The target was a phage tail terminator protein from Zoogloea sp.

Target sequence: MIPDLPSVVTARLRAECAVLRDVGSAAGLDAVEDHLAAVPAAYVIPLAERPTEPPTAAQFSQLVDVAVGVVVVVSNASAYGERDISELVAVRRAVFAALLSWVPEGCLQGFAFGGGCLIKLSNNLLWWQDDFVTNYQEVL

Starting minibinder: SEIFREADGGASYSVDIDEENGISIIVFVFADDDDDDDDVLIDFEAIFPDGRIIVEEILGDRLDDEYEEEAEDALDEFEEIVEEVVS

Predicted structure:
């Protein structure tokens, strides 16, 4: 059974991360940019799915690695000569607390952190993506 | 050193330091996107499998002759802090 991971993660973030003014899911980053309403926000996008072992003739199932990206958007307020990412860190702490080691329904293990990166700085907004990886068993 | 030589606007890198313990290090260099790009914030993060994060921040001056060496020394010190928490 293939879990609807973006929806499951979105619900988890809504339930656990009070700091977020908006939480949603989207097919990709472009869709998020078109519909941003309030900050701080988090948007869950699907990333890759990859089988980790091929099935054998005696098996009709396989383990599938799956990843989601959580795109966090915060105000990039800057005063002259000052840079402050404390809101970004606080929002990301809340996301980590909600997702890391939590086992989504339909998955075999808790999410592991898959890396993070700055997406962009524009229009006084900071966009950051953190990736989260888990797996599930697929019956063939 | 390559981590710290980023272009205007800001940059981030994920560096997997400890695959056996599942700890990730992120280095984030954040600069103003204006003409005045000599000051940067360098953010070091360690993310643990249980959701803990350790954060250290320093200010850098990319026009300083010693900028890259000071940034690399700071990363080394941060990695030592992370190792102490693990042990």
């Amino acid at each position: 059974m293939i879990p609807d991971l973006p929806s499951v993660v979105t619900a988890r973030l809504r339930a656990e991360c009070a700091v977020l003014r908006d939480v949603g899911s989207a097919a990709g980053l472009d869709a998020v940019e078109d519909h941003l309403a309030a900050v701080p926000a988090a948007y869950v996008i699907p990333l890759a799915e990859r089988p980790t072992e091929p099935p054998t003739a005696a098996q009709f199932s396989q383990l599938v690695d799956v990843a989601v990206g959580v795109v966090v958007v915060v105000s990039n307020a800057s005063a002259y000569g000052e840079r402050d990412i404390s809101e970004l860190v606080a929002v990301r702490r809340a996301v980590f607390a909600a997702l890391l080691s939590w086992v989504p329904e339909g998955c075999l293990q808790g999410f592991a952190f898959g890396g993070g990166c700055l997406i962009k700085l524009s229009n006084n907004l900071l966009w950051w993506q953190d990736d989260f990886v888990t797996n599930y068993q697929e019956v063939l | 050193s390559e981590i710290f030589r980023e272009a205007d606007g800001g940059a981030s890198y994920s560096v997997d330091i400890d695959e056996e313990n599942g700890i990730s290090i992120i280095v984030f260099v954040f600069a103003d996107d204006d003409d005045d790009d000599d000051d940067v914030l360098i953010d070091f993060e360690a993310i643990f499998p249980d959701g803990r994060i350790i954060v250290e921040e320093i200010l850098g001056d990319r026009l300083d002759d010693e900028y890259e060496e000071e940034a690399e020394d700071a990363l080394d010190e941060f990695e030592e802090i992370v190792e102490e928490v693990v042990s």

Nothing was measured in the lab; all structures and effects on binding were model predictions.

## Candidate 1: I47V

Binder I47, in strand 3, rested against target F96 and F113. When I47V was tried, predicted binding dropped, and the starting sequence remained the working design. Valine still reached both rings, but being a carbon shorter, it probably filled the space less well. Elsewhere, binder V55 picked up target V89, while binder L41 lost target I85.

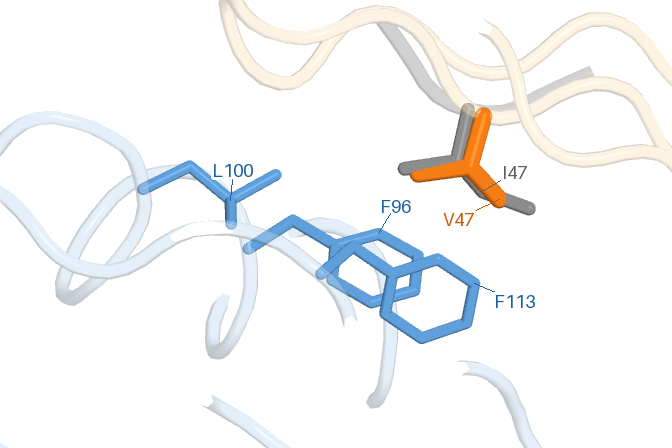
I47V beside target F96, L100 and F113, with the old side chain gray, the new one orange and target residues blue. Dashes in these pictures mark polar contacts in a single prediction; the description keeps to bonds found in a majority of the models.

## Candidate 2: D16N

Binder D16, in strand 1, had no lasting contact with the target. Under D16N, computed affinity moved downward. Asparagine made no lasting contact either, so the contacts did not explain why removing this charge hurt.

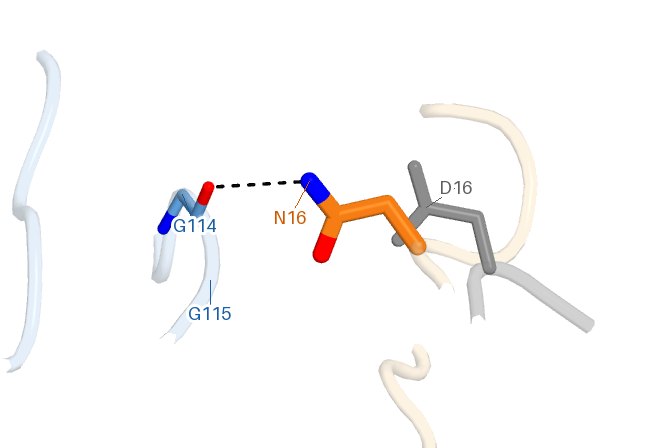
D16N near target G114 and G115.

## Candidate 3: F28Y+I47L

Binder F28, in strand 2, lay against target I85, L118 and W128, while I47 met the target's two phenylalanines. Carrying F28Y+I47L, the binder was predicted to bind far worse than the working design. No reliable complex emerged. A hydroxyl in a greasy patch or leucine's different branching could have been responsible.

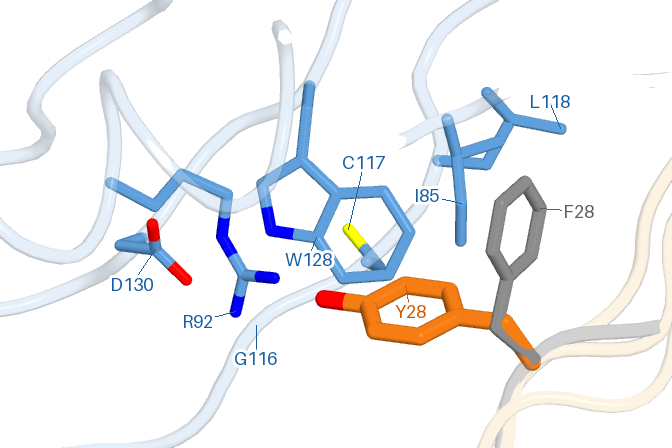
F28Y with target I85, L118, W128 and their neighbors.

## Candidate 4: I47L+E57Y

Here I47L, at the binder's contact with target F96 and F113, was paired with a mutation of E57, which touched target I85 from strand 4. The modelled outcome was a steep decline, with no dependable binding mode. Appearing in both this candidate and the previous one made I47L a suspect, but it was never tested alone.

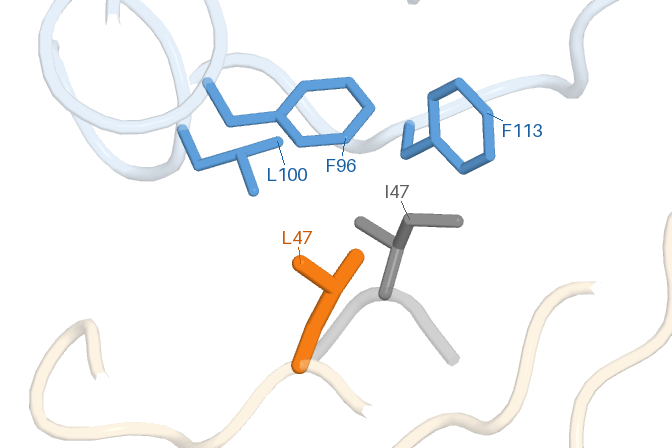
I47L beside target F96, L100 and F113.

## Candidate 5: A11L+S12R

Binder loop residue A11 grazed target L118. S12, in strand 1, touched target C117, L118 and W128 and hydrogen-bonded to the L118 backbone. With A11L+S12R in place, the binder badly underperformed the working design in the prediction. Its placement became uncertain, perhaps because the larger side chains crowded a close approach to the target's strand.

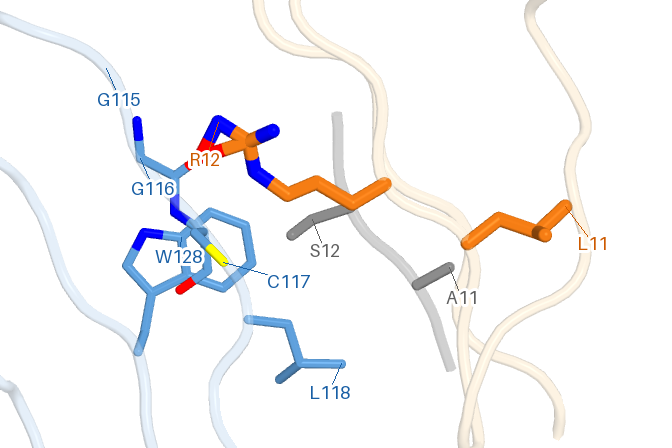
A11L+S12R near target C117, L118 and W128.

## Candidate 6: A7V

Binder A7 sat in a loop without any persistent target contact. Trying A7V raised predicted binding, and this became the working design. Valine reached target L118 and K120. Binder I3 also met target G115, while binder R5 touched target C117 and hydrogen-bonded to the L118 backbone. The extra nonpolar bulk may have helped settle the binder's N-terminal stretch against the target.

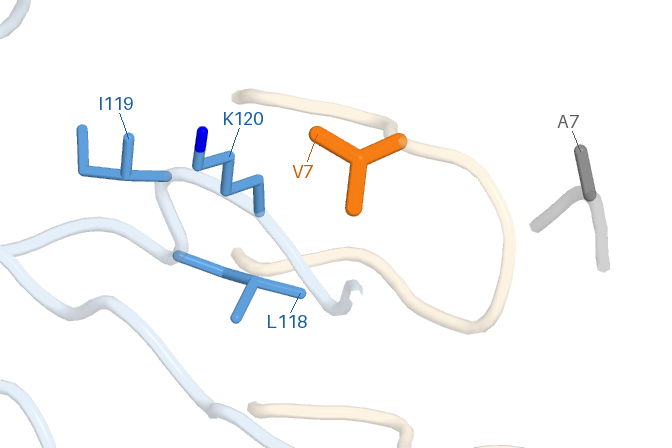
A7V beside target L118, I119 and K120.

## Candidate 7: V7A+F48L

Binder V7 leaned on target L118 and K120, and F48, in strand 3, only brushed target L100. Under V7A+F48L, expected affinity fell sharply, and no convincing complex formed. This was simply the starting sequence plus F48L, which implicated the leucine. With so little target contact, F48 may have been supporting the binder's own fold.

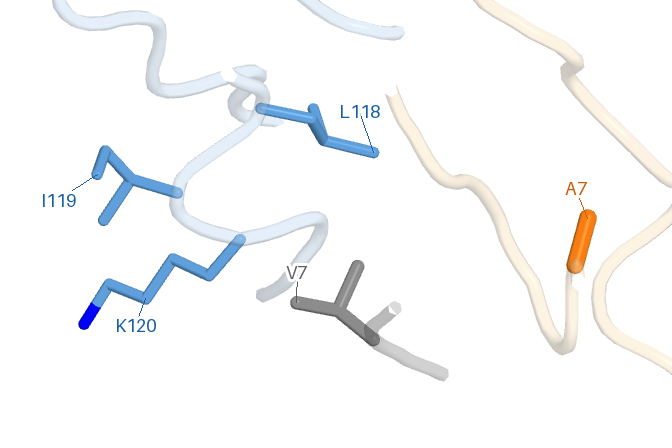
V7A near target L118, I119 and K120.

## Candidate 8: E45F

Binder E45, in strand 3, formed a salt bridge with target R92. Carrying E45F, the binder was computed to bind much worse than the working design. It could not be placed reliably. Phenylalanine likely left the arginine without its counter-charge while adding bulk.

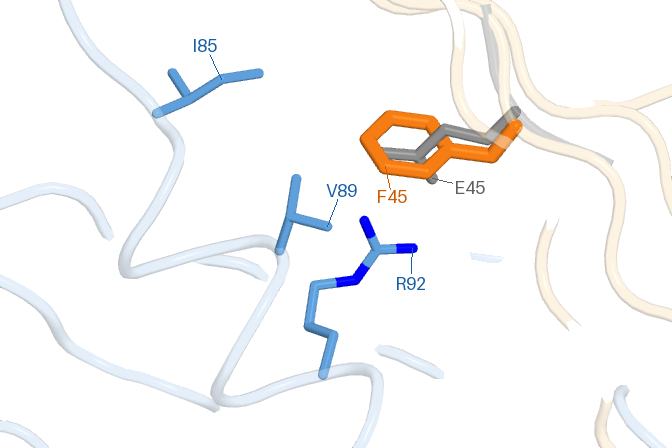
E45F with target I85, V89 and R92.

## Candidate 9: S24H

The mutation S24H replaced a small strand 2 residue lying against target F113. The predicted outcome was a large decline. Histidine still touched F113, but binder S12 lost its packing on target L118, and binder P49 lost its backbone hydrogen bond to target S101. The larger ring may have nudged the binder's sheet out of position.

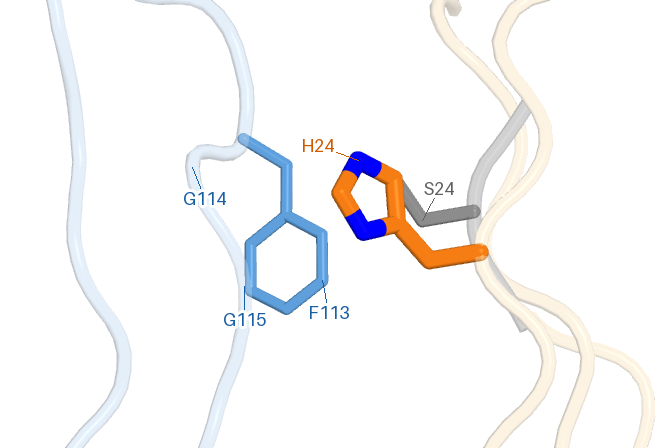
S24H beside target F113, G114 and G115.

## Candidate 10: D43V+P49S

Binder D43, in strand 3, touched target I85, and loop residue P49 made the backbone hydrogen bond to target S101. With D43V+P49S in place, modelled binding fell far short of the working design's. No trustworthy arrangement was found. Losing proline could have loosened the loop, but the two mutations could not be separated.

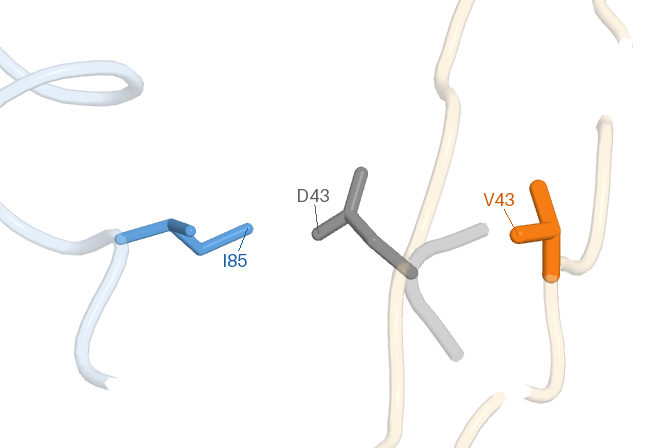
D43V beside target I85.

## Candidate 11: D8E

Binder loop residue D8 made only glancing contact with target L121. When D8E was tried, predicted binding dropped steeply. Glutamate skimmed L121 just as lightly, but binder I3 left target G115, and binder R5 and S14 lost hydrogen bonds to the backbones of target I119 and G116, respectively. The longer side chain may have reshaped the loop and disturbed its neighbors.

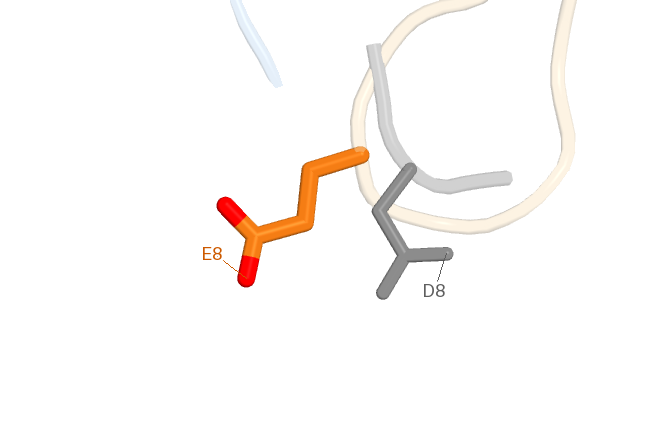
D8E, with no target residue close enough to be drawn.

## Candidate 12: R5Y+V7I

Binder loop residue R5 lay on target C117 and I119 and hydrogen-bonded to the backbones of L118 and I119. Binder V7 touched target L118 and K120. Under R5Y+V7I, computed affinity moved far downward. The complex was too uncertain to read contacts from, and either mutation could have unsettled this stretch.

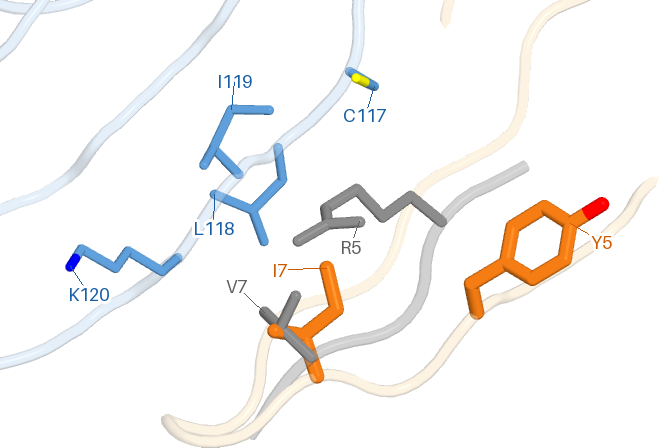
R5Y+V7I along target C117, L118, I119 and K120.

## Candidate 13: I26L

Binder I26, in strand 2, nestled against target F113 and W128. Carrying I26L, the binder was predicted to bind worse than the working design. Leucine kept both partners and added target G116, and binder F30 reached target L126. However, binder I3, R5 and S12 lost their packing on target G115, I119 and C117, respectively. The altered branching probably shifted the fit at the expense of the N-terminal stretch.

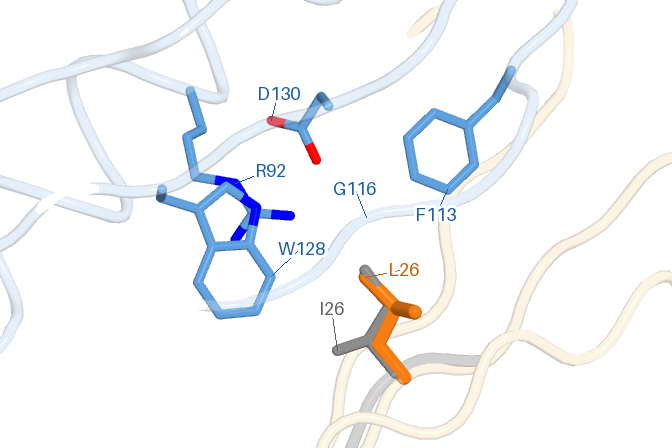
I26L among target F113, G116 and W128.

## Candidate 14: R5M

R5M was made alone, replacing the binder arginine that ran along target C117, L118 and I119. The modelled outcome was a severe decline, with no well-defined complex. Methionine could not supply arginine's side-chain hydrogen bonds, but that did not establish that those bonds were required; a nonpolar residue may simply have suited this loop poorly.

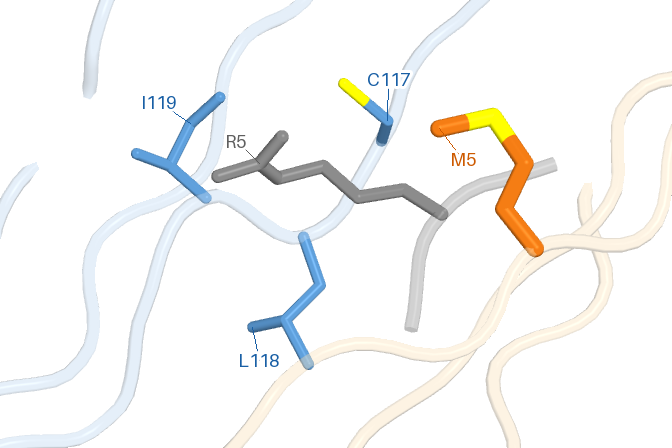
R5M near target C117, L118 and I119.

## Candidate 15: I26V+V55F

Binder I26 contacted target F113 and W128, while V55, in strand 4, lightly touched target V89 and R93. With I26V+V55F in place, the binder was expected to underperform the working design by a wide margin. It found no reliable position. Valine may have underfilled the aromatic patch, or phenylalanine may have crowded the target's helix.

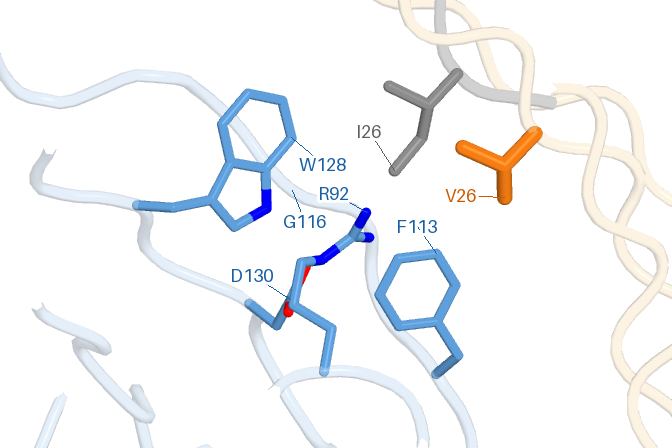
I26V with target F113, G116 and W128.

## Candidate 16: E45R

This mutation reversed the charge of binder E45, the salt-bridge partner of target R92. When E45R was tried, predicted binding plunged, and no credible complex remained. Two arginines would be expected to repel. Together with E45F, this suggested that the position needed its negative charge.

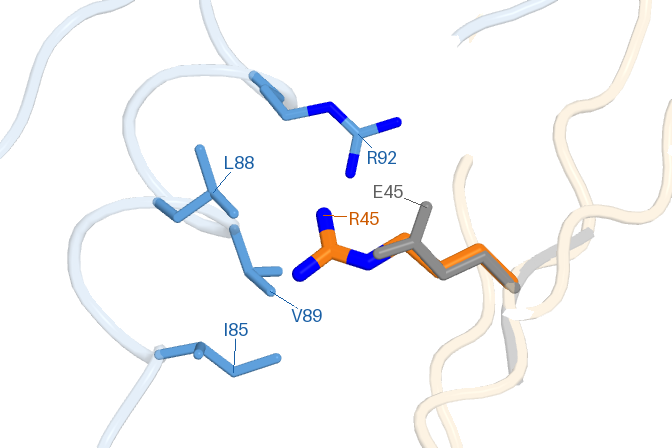
E45R with target I85, L88, V89 and R92.

## Candidate 17: R5D+I53M

Binder R5 ran along target C117, L118 and I119. Binder I53, in strand 4, packed against target R93 and F96 and made a backbone hydrogen bond to R93. Under R5D+I53M, computed affinity moved upward, and both mutations entered the working design.

Methionine kept isoleucine's contacts and also reached target V89, plausibly because its longer, flexible chain could follow the helix surface. D5 had no stable target contact, and binder I3 and V7 lost their packing, so those N-terminal contacts were apparently dispensable here. Neither mutation was tested alone, so neither could take the credit.

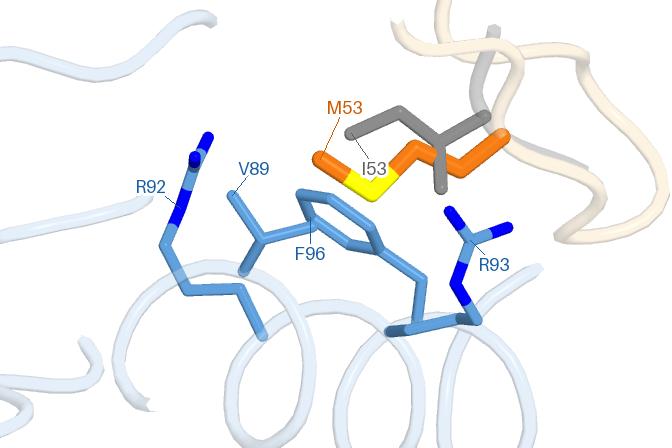
I53M beside target V89, R92, R93 and F96.

## What the predictions favored

The best design carried R5D+A7V+I53M and was predicted to bind far better than the start, with a confidently modelled interface.

Final sequence: SEIFDEVDGGASYSVDIDEENGISIIVFVFADDDDDDDDVLIDFEAIFPDGRMIVEEILGDRLDDEYEEEAEDALDEFEEIVEEVVS

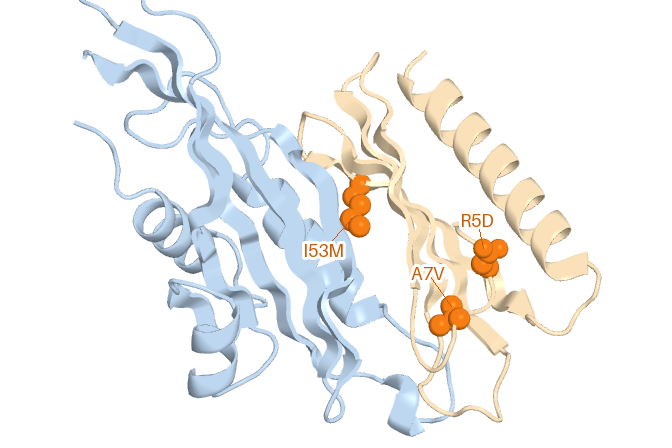
The whole final complex, with the target pale blue, the binder pale orange and side chains that differ from the start as orange spheres.

The predictions favored a binder sheet presenting closely fitted hydrophobic side chains. Binder I26 and I47 covered target F96, F113 and W128, and isoleucine beat the alternatives tried alone at each position. Binder F28 and F30 spread aromatic rings over target I85, L118, L121 and W128, with L41 and D43 also against I85. Binder M53 lay along target V89, R93 and F96, and position 24 did better small beside target F113.

Around that core, the models favored an acid at binder position 45 facing target R92. The final complex also had a salt bridge from binder D37 to target R83, and backbone hydrogen bonds from binder D39, P49 and M53 to target R83, S101 and R93, respectively. Valine at binder position 7 helped when introduced, although its direct contacts did not last.

The predictions argued against removing or reversing the charge at binder position 45, adding bulk at 24, or reshaping the isoleucines at 26 and 47. They also warned against treating binder D8, D16 and F48 as free to change merely because they had little or no contact with the target.